# Side-chain swaps in a minibinder for the methylaspartate mutase sigma subunit

The target is the methylaspartate mutase sigma subunit from Actinomycetes.

Target sequence: MTGTTGSGRGVLVLGVTASDAHSVANQLIAHRLRAEGYTVHNLGACTSIEEFARAVREHPETLAVVVGSLNGHAYDDLRPLPAARAAGELACPVVLGGNLSVGSHKDGGTEDRLRALGVDHVLTGLGDLVPLLHELERRAAAARAPRAG

Starting binder: HRSFRRAFADSEDFEELFDLFLELAEILDEQLDEQIEQVERKMRRRGRNPENVGAIILDEYYHVLRQFRDELEEEYGGNKEDFQAAKEEFRRLQ

This is the structural model for those sequences.
């Protein structure tokens, strides 16, 4: 019926947190997401919350912002996120993955603090990313349907 | 180690995992210098010292390749010679 295929599944903004120069996983993730049919605006390493917000303003149809952090400083790098959320500058879902903490304990307290900053989804494994994005895609499609909740 | 299968392929077949490895290795190798330069430029624009960027990215590059190799060798450890032969064939096709 519709001729739409996997290409054109939605727009993603992708990057690595402000203090983090790690770029290799970022490129692999971009490649995988493009292979899944997403349009990926990859901001790369050392990307501030302000830069993520600007990209979303330039692409208001963005399905999600996907953030990586491998250097263990995700919490500190994401401290500007609550202000950006309160200002309405980052309204779409924010997904965070990678090595999310520094130090000896990696319990649910770290994840809870990240969620308190405004992170909507914290991935414990990279294999969960594509299934999550498919779910977010379904939610976005449902929100456009004329079904009353 | 099994995160590569979940993240990058649905198959447990050696041929499919090895094809994925070759594709990803090609992407990484072709983009390495550009990625280093891009991050260095970004840091300079912000008045930050980029001296360690190359080392960080190269270390990450080798770590990722080692993870690929280790995962394939754990799954197909008796086939190291086949693995090396396939890598050389991949280079020849480039």
């Amino acid at each position: 019926m519709t001729g739409t295929t996997g290409s054109g599944r939605g727009v993603l903004v992708l990057g690595v947190t402000a203090s983090d120069a790690h770029s290799v996983a970022n490129q692999l993730i971009a490649h995988r997401l493009r292979a899944e049919g997403y349009t990926v605006h990859n901001l790369g390493a050392c990307t501030s919350i302000e830069e993520f917000a600007r990209a979303v303003r330039e692409h208001p149809e963005t399905l999600a912002v996907v953030v990586g952090s491998l250097n263990g400083h995700a919490y500190d790098d994401l401290r500007p996120l609550p202000a950006a959320r309160a200002a309405g500058e980052l309204a779409c879902p924010v997904v965070l993955g990678g090595n999310l903490s520094v130090g000896s304990h990696k319990d649910g307290g770290t994840e809870d603090r990240l969620r308190a900053l405004g992170v909507d989804h914290v991935l414990t494994g990279l294999g969960d990313l594509v299934p999550l994005l498919h779910e977010l895609e379904r939610r976005a499609a449902a929100a456009r349907a004329p079904r009353a909740g | 180690h099994r995160s590569f299968r979940r993240a990058f392929a649905d198959s447990e077949d050696f041929e499919e995992l090895f094809d994925l490895f070759l594709e990803l290795a090609e992407i990484l190798d072709e983009q390495l210098d550009e990625q280093i330069e891009q991050v260095e430029r970004k840091m300079r624009r912000r008045g930050r010292n980029p001296e360690n960027v190359g080392a960080i990215i190269l270390d990450e590059y080798y770590h990722v390749l080692r993870q690929f190799r280790d995962e394939l060798e754990e799954e197909y450890g008796g086939n190291k010679e086949d693995f090396q032969a396939a890598k050389e064939e991949f280079r020849r096709l480039q």

All structures and outcomes here are computed, with each swap's effect inferred from a predicted complex rather than measured.

## 1. Gln31→Asn and His63→Glu

These swaps leave predicted affinity essentially unchanged, so the starting design remains the baseline. Binder Gln31 only grazes target Gln27, and the shorter Asn loses that touch. Position 63 has no lasting contact with either side chain.

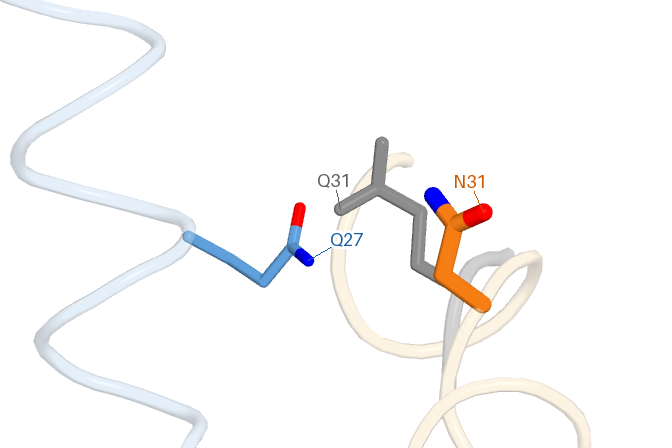
Gln31→Asn near target Gln27, with the old side chain gray, the new one orange and target residues blue. Throughout, dashed lines are the polar contacts of just the one model drawn; a bond that most other predictions lack is treated as absent in the text.

## 2. Arg46→Gln

This variant outperforms the baseline in silico and replaces it. Gln keeps Arg's hydrogen bond to the backbone of target Cys46 but gives up its salt bridge to Glu51. Binder Lys42 takes over that bridge and also bonds to the Cys46 backbone. Removing a neighboring positive charge may let the lysine settle in.

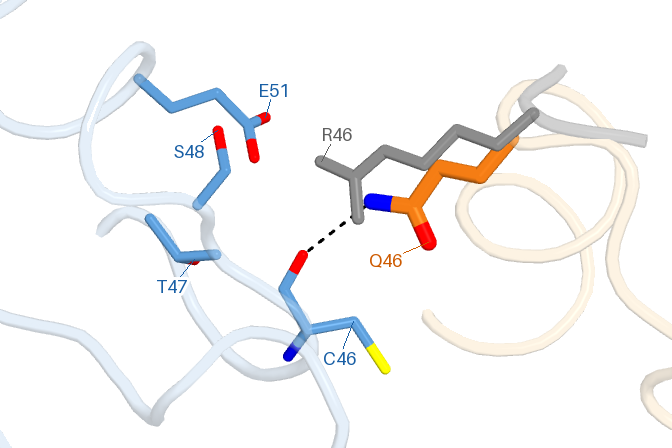
Arg46→Gln beside target Cys46, Thr47, Ser48 and Glu51.

## 3. Asp10→Glu and Lys42→Arg

Predicted affinity decreases. Arg42 keeps the salt bridge to target Glu51 but loses Lys's hydrogen bonds to Thr47 and the Leu43 backbone. Its broad, flat tip may fit this loop less well than a compact amine. Position 10 also loses a faint contact with target Arg32, so either swap could contribute.

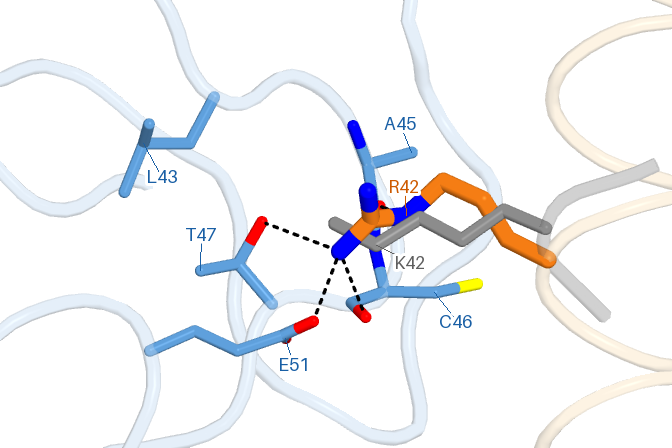
Lys42→Arg among target Leu43, Ala45, Cys46, Thr47 and Glu51.

## 4. Gln35→Met and His63→Ser

The pair increases predicted affinity and becomes the baseline. In the binder's second helix, Gln35 hydrogen-bonds to target Ser23 and rests against Gln27. Met trades that bond for packing across Ser23, Val24 and Gln27, plausibly suiting the nonpolar valine. Position 63 still makes no steady contact, though its contribution cannot be separated out.

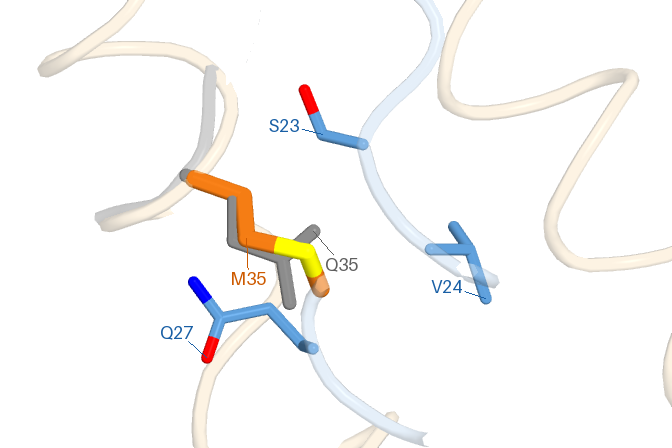
Gln35→Met against target Ser23, Val24 and Gln27.

## 5. Ser3→Leu, Ile56→Leu and Tyr61→Ala

Together, these underperform the baseline in silico. Leu3 loses Ser's slight contact with target Gly125. Leu56 lies against target Ala21 and His22 as Ile did, and position 61 still just brushes Val24. Binder Val39 slips off target Ala45, but such small changes offer no clear explanation.

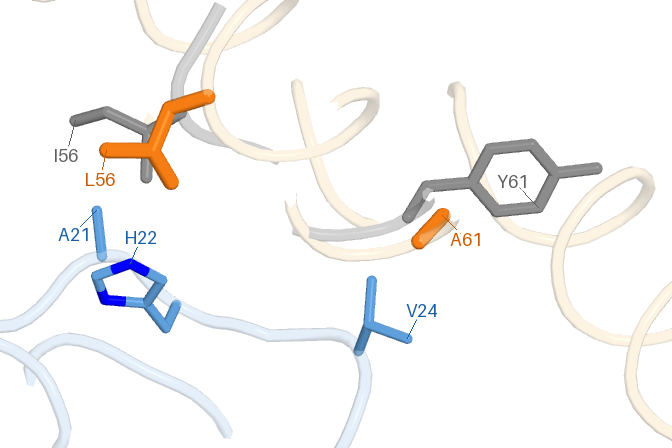
Ile56→Leu and Tyr61→Ala near target Ala21, His22 and Val24.

## 6. Arg6→His, Met43→Lys and Glu60→Leu

Predicted affinity decreases sharply, and the binder can no longer be placed reliably. In the baseline, Glu60 hydrogen-bonds to the backbone of target Ser23, Val24 and Ala25, where a helix begins. A carboxylate suits the exposed NH groups at such a site, while Leu cannot bond to them. That is a likely cause, although the swaps also alter Met43, which leans on target Cys46, and Arg6, which skims Arg32 and Gly127.

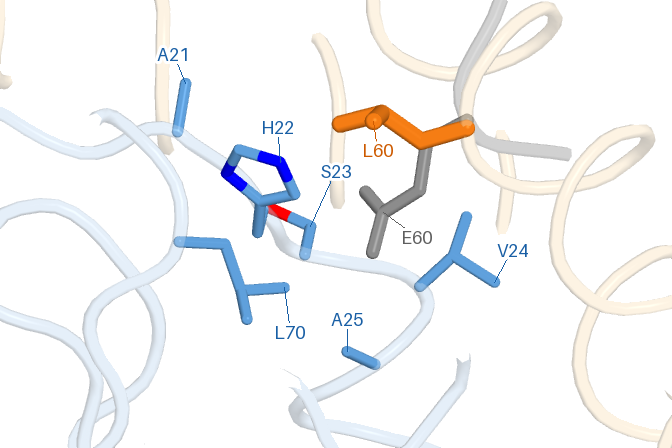
Glu60→Leu beside target Ala21, His22, Ser23, Val24, Ala25 and Leu70.

## 7. Leu28→Ala and Ile57→Val

This variant underperforms in silico. The binder's Leu28 sits against the target's Val24 and Leu28, which Ala is too short to reach. Val57 retains only a trace of Ile's contact with target Ser23, and binder Met35 loses Val24. Thinner hydrophobic packing probably explains the decline.

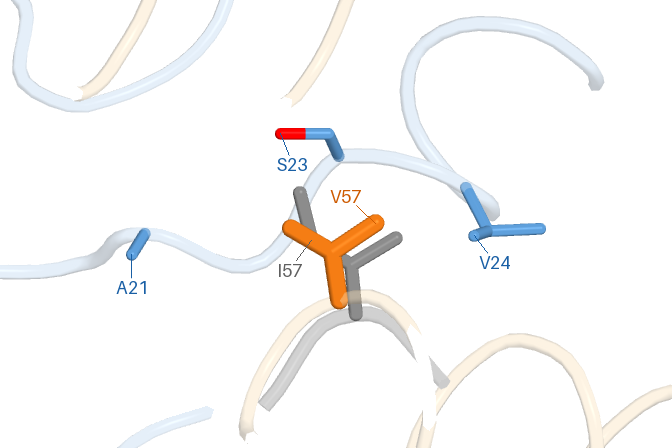
Ile57→Val near target Ala21, Ser23 and Val24.

## 8. His1→Pro and Ser3→Leu

Predicted affinity holds about level, and the baseline stays. Position 1 has no stable contact before or after. Leu3 reaches target Leu28 and Leu126, where Ser only grazed Gly125, but this extra nonpolar contact brings no evident gain.

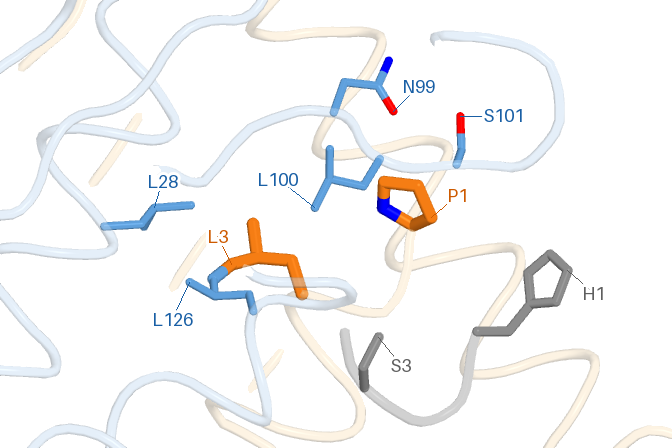
Ser3→Leu and His1→Pro with target Leu28, Asn99, Leu100, Ser101 and Leu126, the old binder laid onto the new pose.

## 9. Ala7→Val, Arg48→Lys and Ile56→Met

A large decrease in predicted affinity follows. Val7 loses both Ala's backbone hydrogen bond to target Arg32 and its packing on Leu126, perhaps because a branched side chain crowds the spot. Lys48 loses Arg's bond to the target Ala18 backbone, and Met56 keeps Ala21 but loses His22. Binder Lys42 also parts from target Glu51. With losses this widespread, no single swap can be blamed.

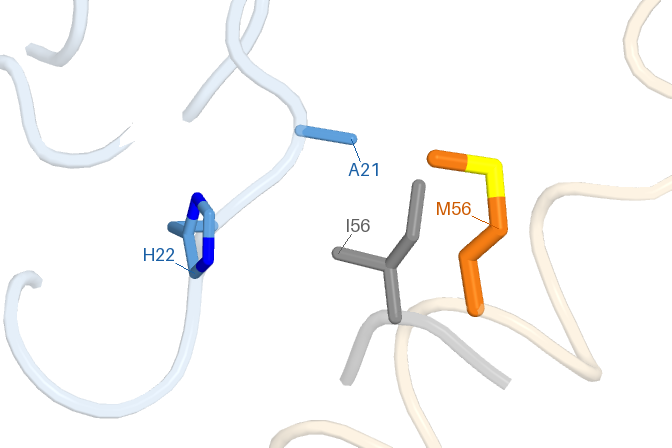
Ile56→Met beside target Ala21 and His22.

## 10. His1→Pro

On its own, this swap performs much like the baseline in silico and is not kept. Neither residue at the binder's tip engages the target. Binder Val39 again leaves target Ala45, suggesting that contact matters little.

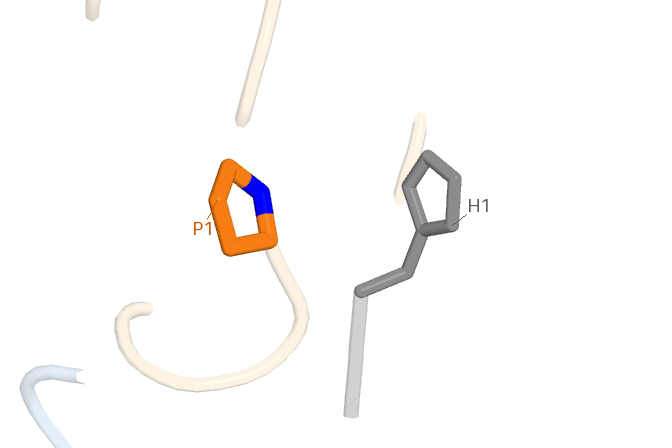
His1→Pro, with no target residue close enough to draw.

## 11. Ile27→Thr and Arg48→Glu

Here predicted affinity decreases. Thr27 gives up Ile's marginal contact with target His31. In the binder's loop, Arg48 hydrogen-bonds to the backbone of target Ala18, whereas Glu makes no steady contact. A carboxylate cannot donate a hydrogen bond to a backbone carbonyl, making this swap the likelier cause.

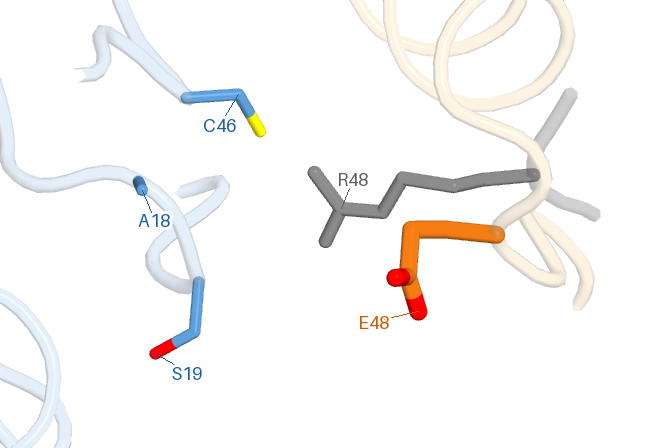
Arg48→Glu near target Ala18, Ser19 and Cys46.

## 12. Asp10→Gln, Lys42→Trp and Glu60→Leu

The variant underperforms badly in silico, with no dependable binding arrangement. Asp10 has no steady contact in the baseline, but the other positions are heavily engaged. Bulky, neutral Trp cannot reproduce Lys42's bonds to the target loop and Glu51, and Leu again removes Glu60's backbone bonds. Either loss might be enough.

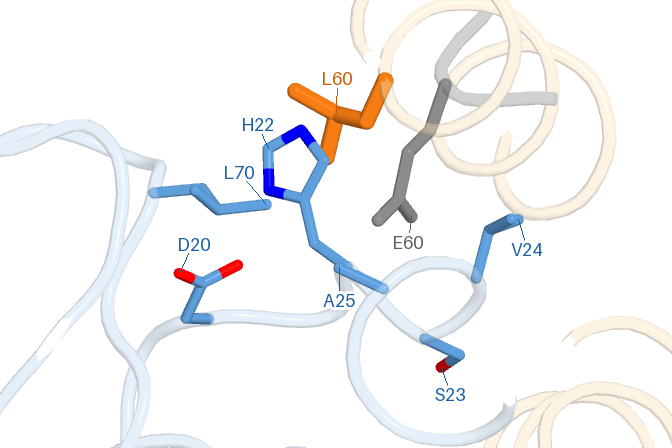
Glu60→Leu with target Asp20, His22, Ser23, Val24, Ala25 and Leu70, the variant laid onto the baseline pose.

## 13. Phe4→Ile, Leu28→Val and Glu60→Asp

Predicted affinity decreases steeply. Ile4 retains little of Phe's contact with target Leu126, and Val28 reaches target Val24 but no longer the target's Leu28. Asp60 keeps the charge and the backbone bonds to target Ser23 and Val24, yet misses Ala25. All the replacements are smaller, so their lost reach may add up.

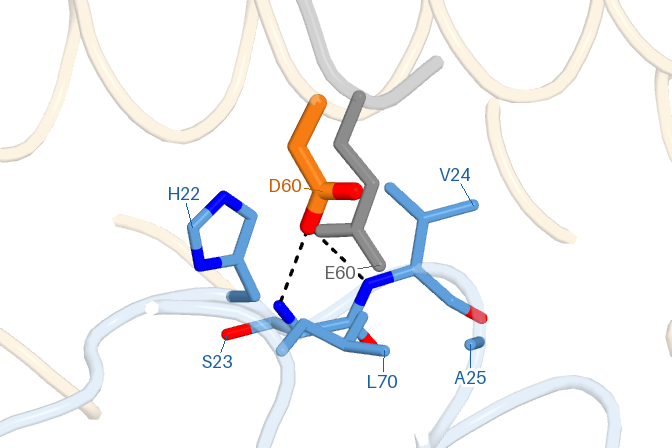
Glu60→Asp beside target His22, Ser23, Val24, Ala25 and Leu70.

## 14. Tyr61→Ala

Predicted affinity hardly moves, leaving the baseline in place. Tyr and Ala both merely skim target Val24, so the ring seems dispensable. Since Ser3→Leu was also tolerated in variant 8, suspicion for variant 5 falls on Ile56→Leu, though that swap is never tried alone.

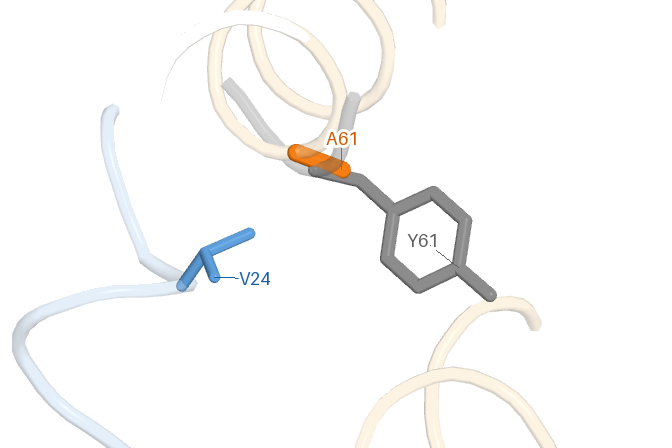
Tyr61→Ala near target Val24.

## 15. Ser3→Leu, Gln67→Glu and Phe68→Met

This trio outperforms the baseline in silico and is carried forward. Leu3 loses Ser's faint touch on target Gly125, position 67 remains without steady contact, and Met68 brushes target Leu28 as Phe did. Binder Phe8 gains packing against target Ile29, hinting at a subtle repositioning, but the swapped residues' own contacts do not explain the gain.

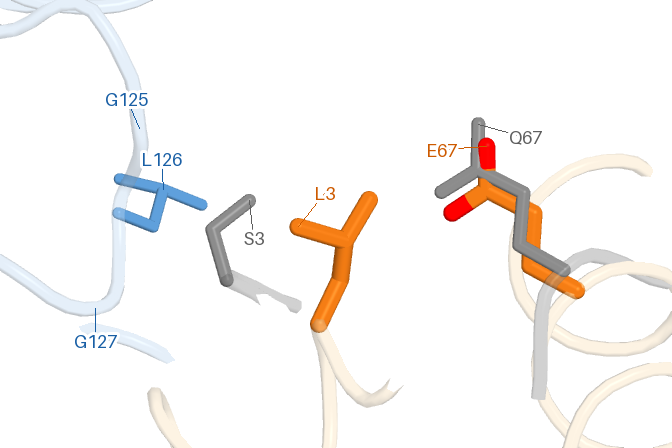
Ser3→Leu and Gln67→Glu with target Gly125, Leu126 and Gly127.

## 16. Lys42→Asp, Arg48→Gly and Glu60→Lys

Predicted affinity decreases drastically, and no credible placement emerges. Asp42 would put a negative charge near target Glu51, Gly48 has no side chain to reach Ala18, and Lys60 would bring a positive charge to the backbone NH groups around Val24. Each could plausibly disrupt a polar anchor.

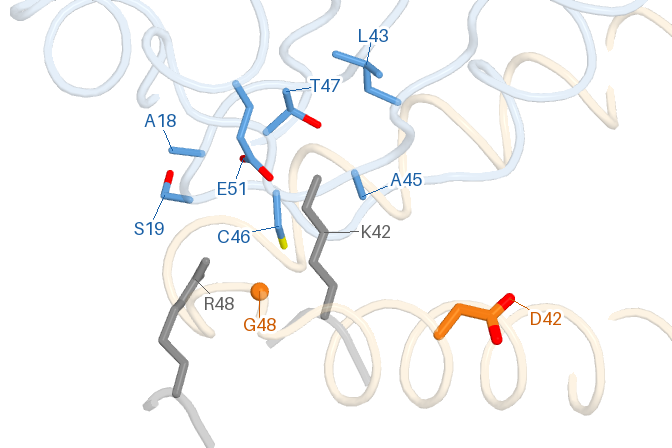
Lys42→Asp and Arg48→Gly with target Ala18, Ser19, Leu43, Ala45, Cys46, Thr47 and Glu51, the variant laid onto the baseline pose.

## The resulting design

Variant 15 is the best overall, carrying Ser3→Leu, Gln35→Met, Arg46→Gln, His63→Ser, Gln67→Glu and Phe68→Met. It far outperforms the starting design in silico, with a confidently predicted interface.

Final binder: HRLFRRAFADSEDFEELFDLFLELAEILDEQLDEMIEQVERKMRRQGRNPENVGAIILDEYYSVLREMRDELEEEYGGNKEDFQAAKEEFRRLQ

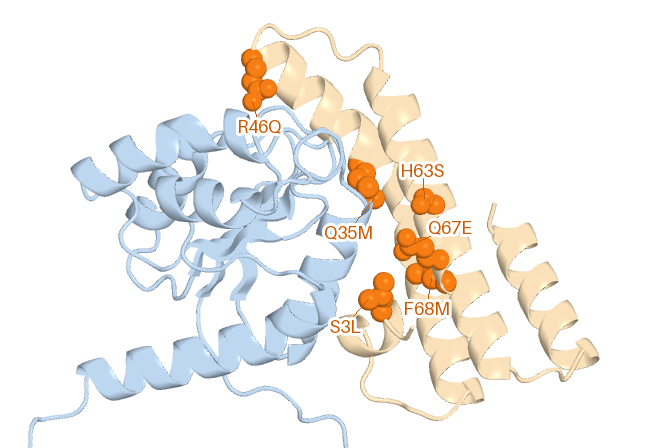
The whole final complex, with the target pale blue, the binder pale orange and side chains that differ from the start as orange spheres.

## What this target wants

The predictions favor polar anchors directed at the target's backbone. Binder Glu60 caps the helix beginning at target Ser23 to Ala25, and every variant replacing it fares far worse, though always alongside other swaps. Lys42 holds the target loop from Leu43 to Thr47 and pairs with Glu51, helped by a neutral Gln46 nearby. Arg48 reaches target Ala18.

Around these anchors, the models prefer well-fitted nonpolar side chains. Binder Leu28, Met35 and Val64 cover target Val24, while Ile56 and Ile57 meet Ala21 to Ser23. A small Ala7 sits by target Leu126, and Phe8 lies across Leu28, Ile29 and Arg32.

The predictions argue against removing or reversing the anchors' charges, shrinking the packing residues, or assuming that similar side chains such as Lys and Arg are interchangeable. Binder positions 1, 3, 61 and 63 appear more forgiving.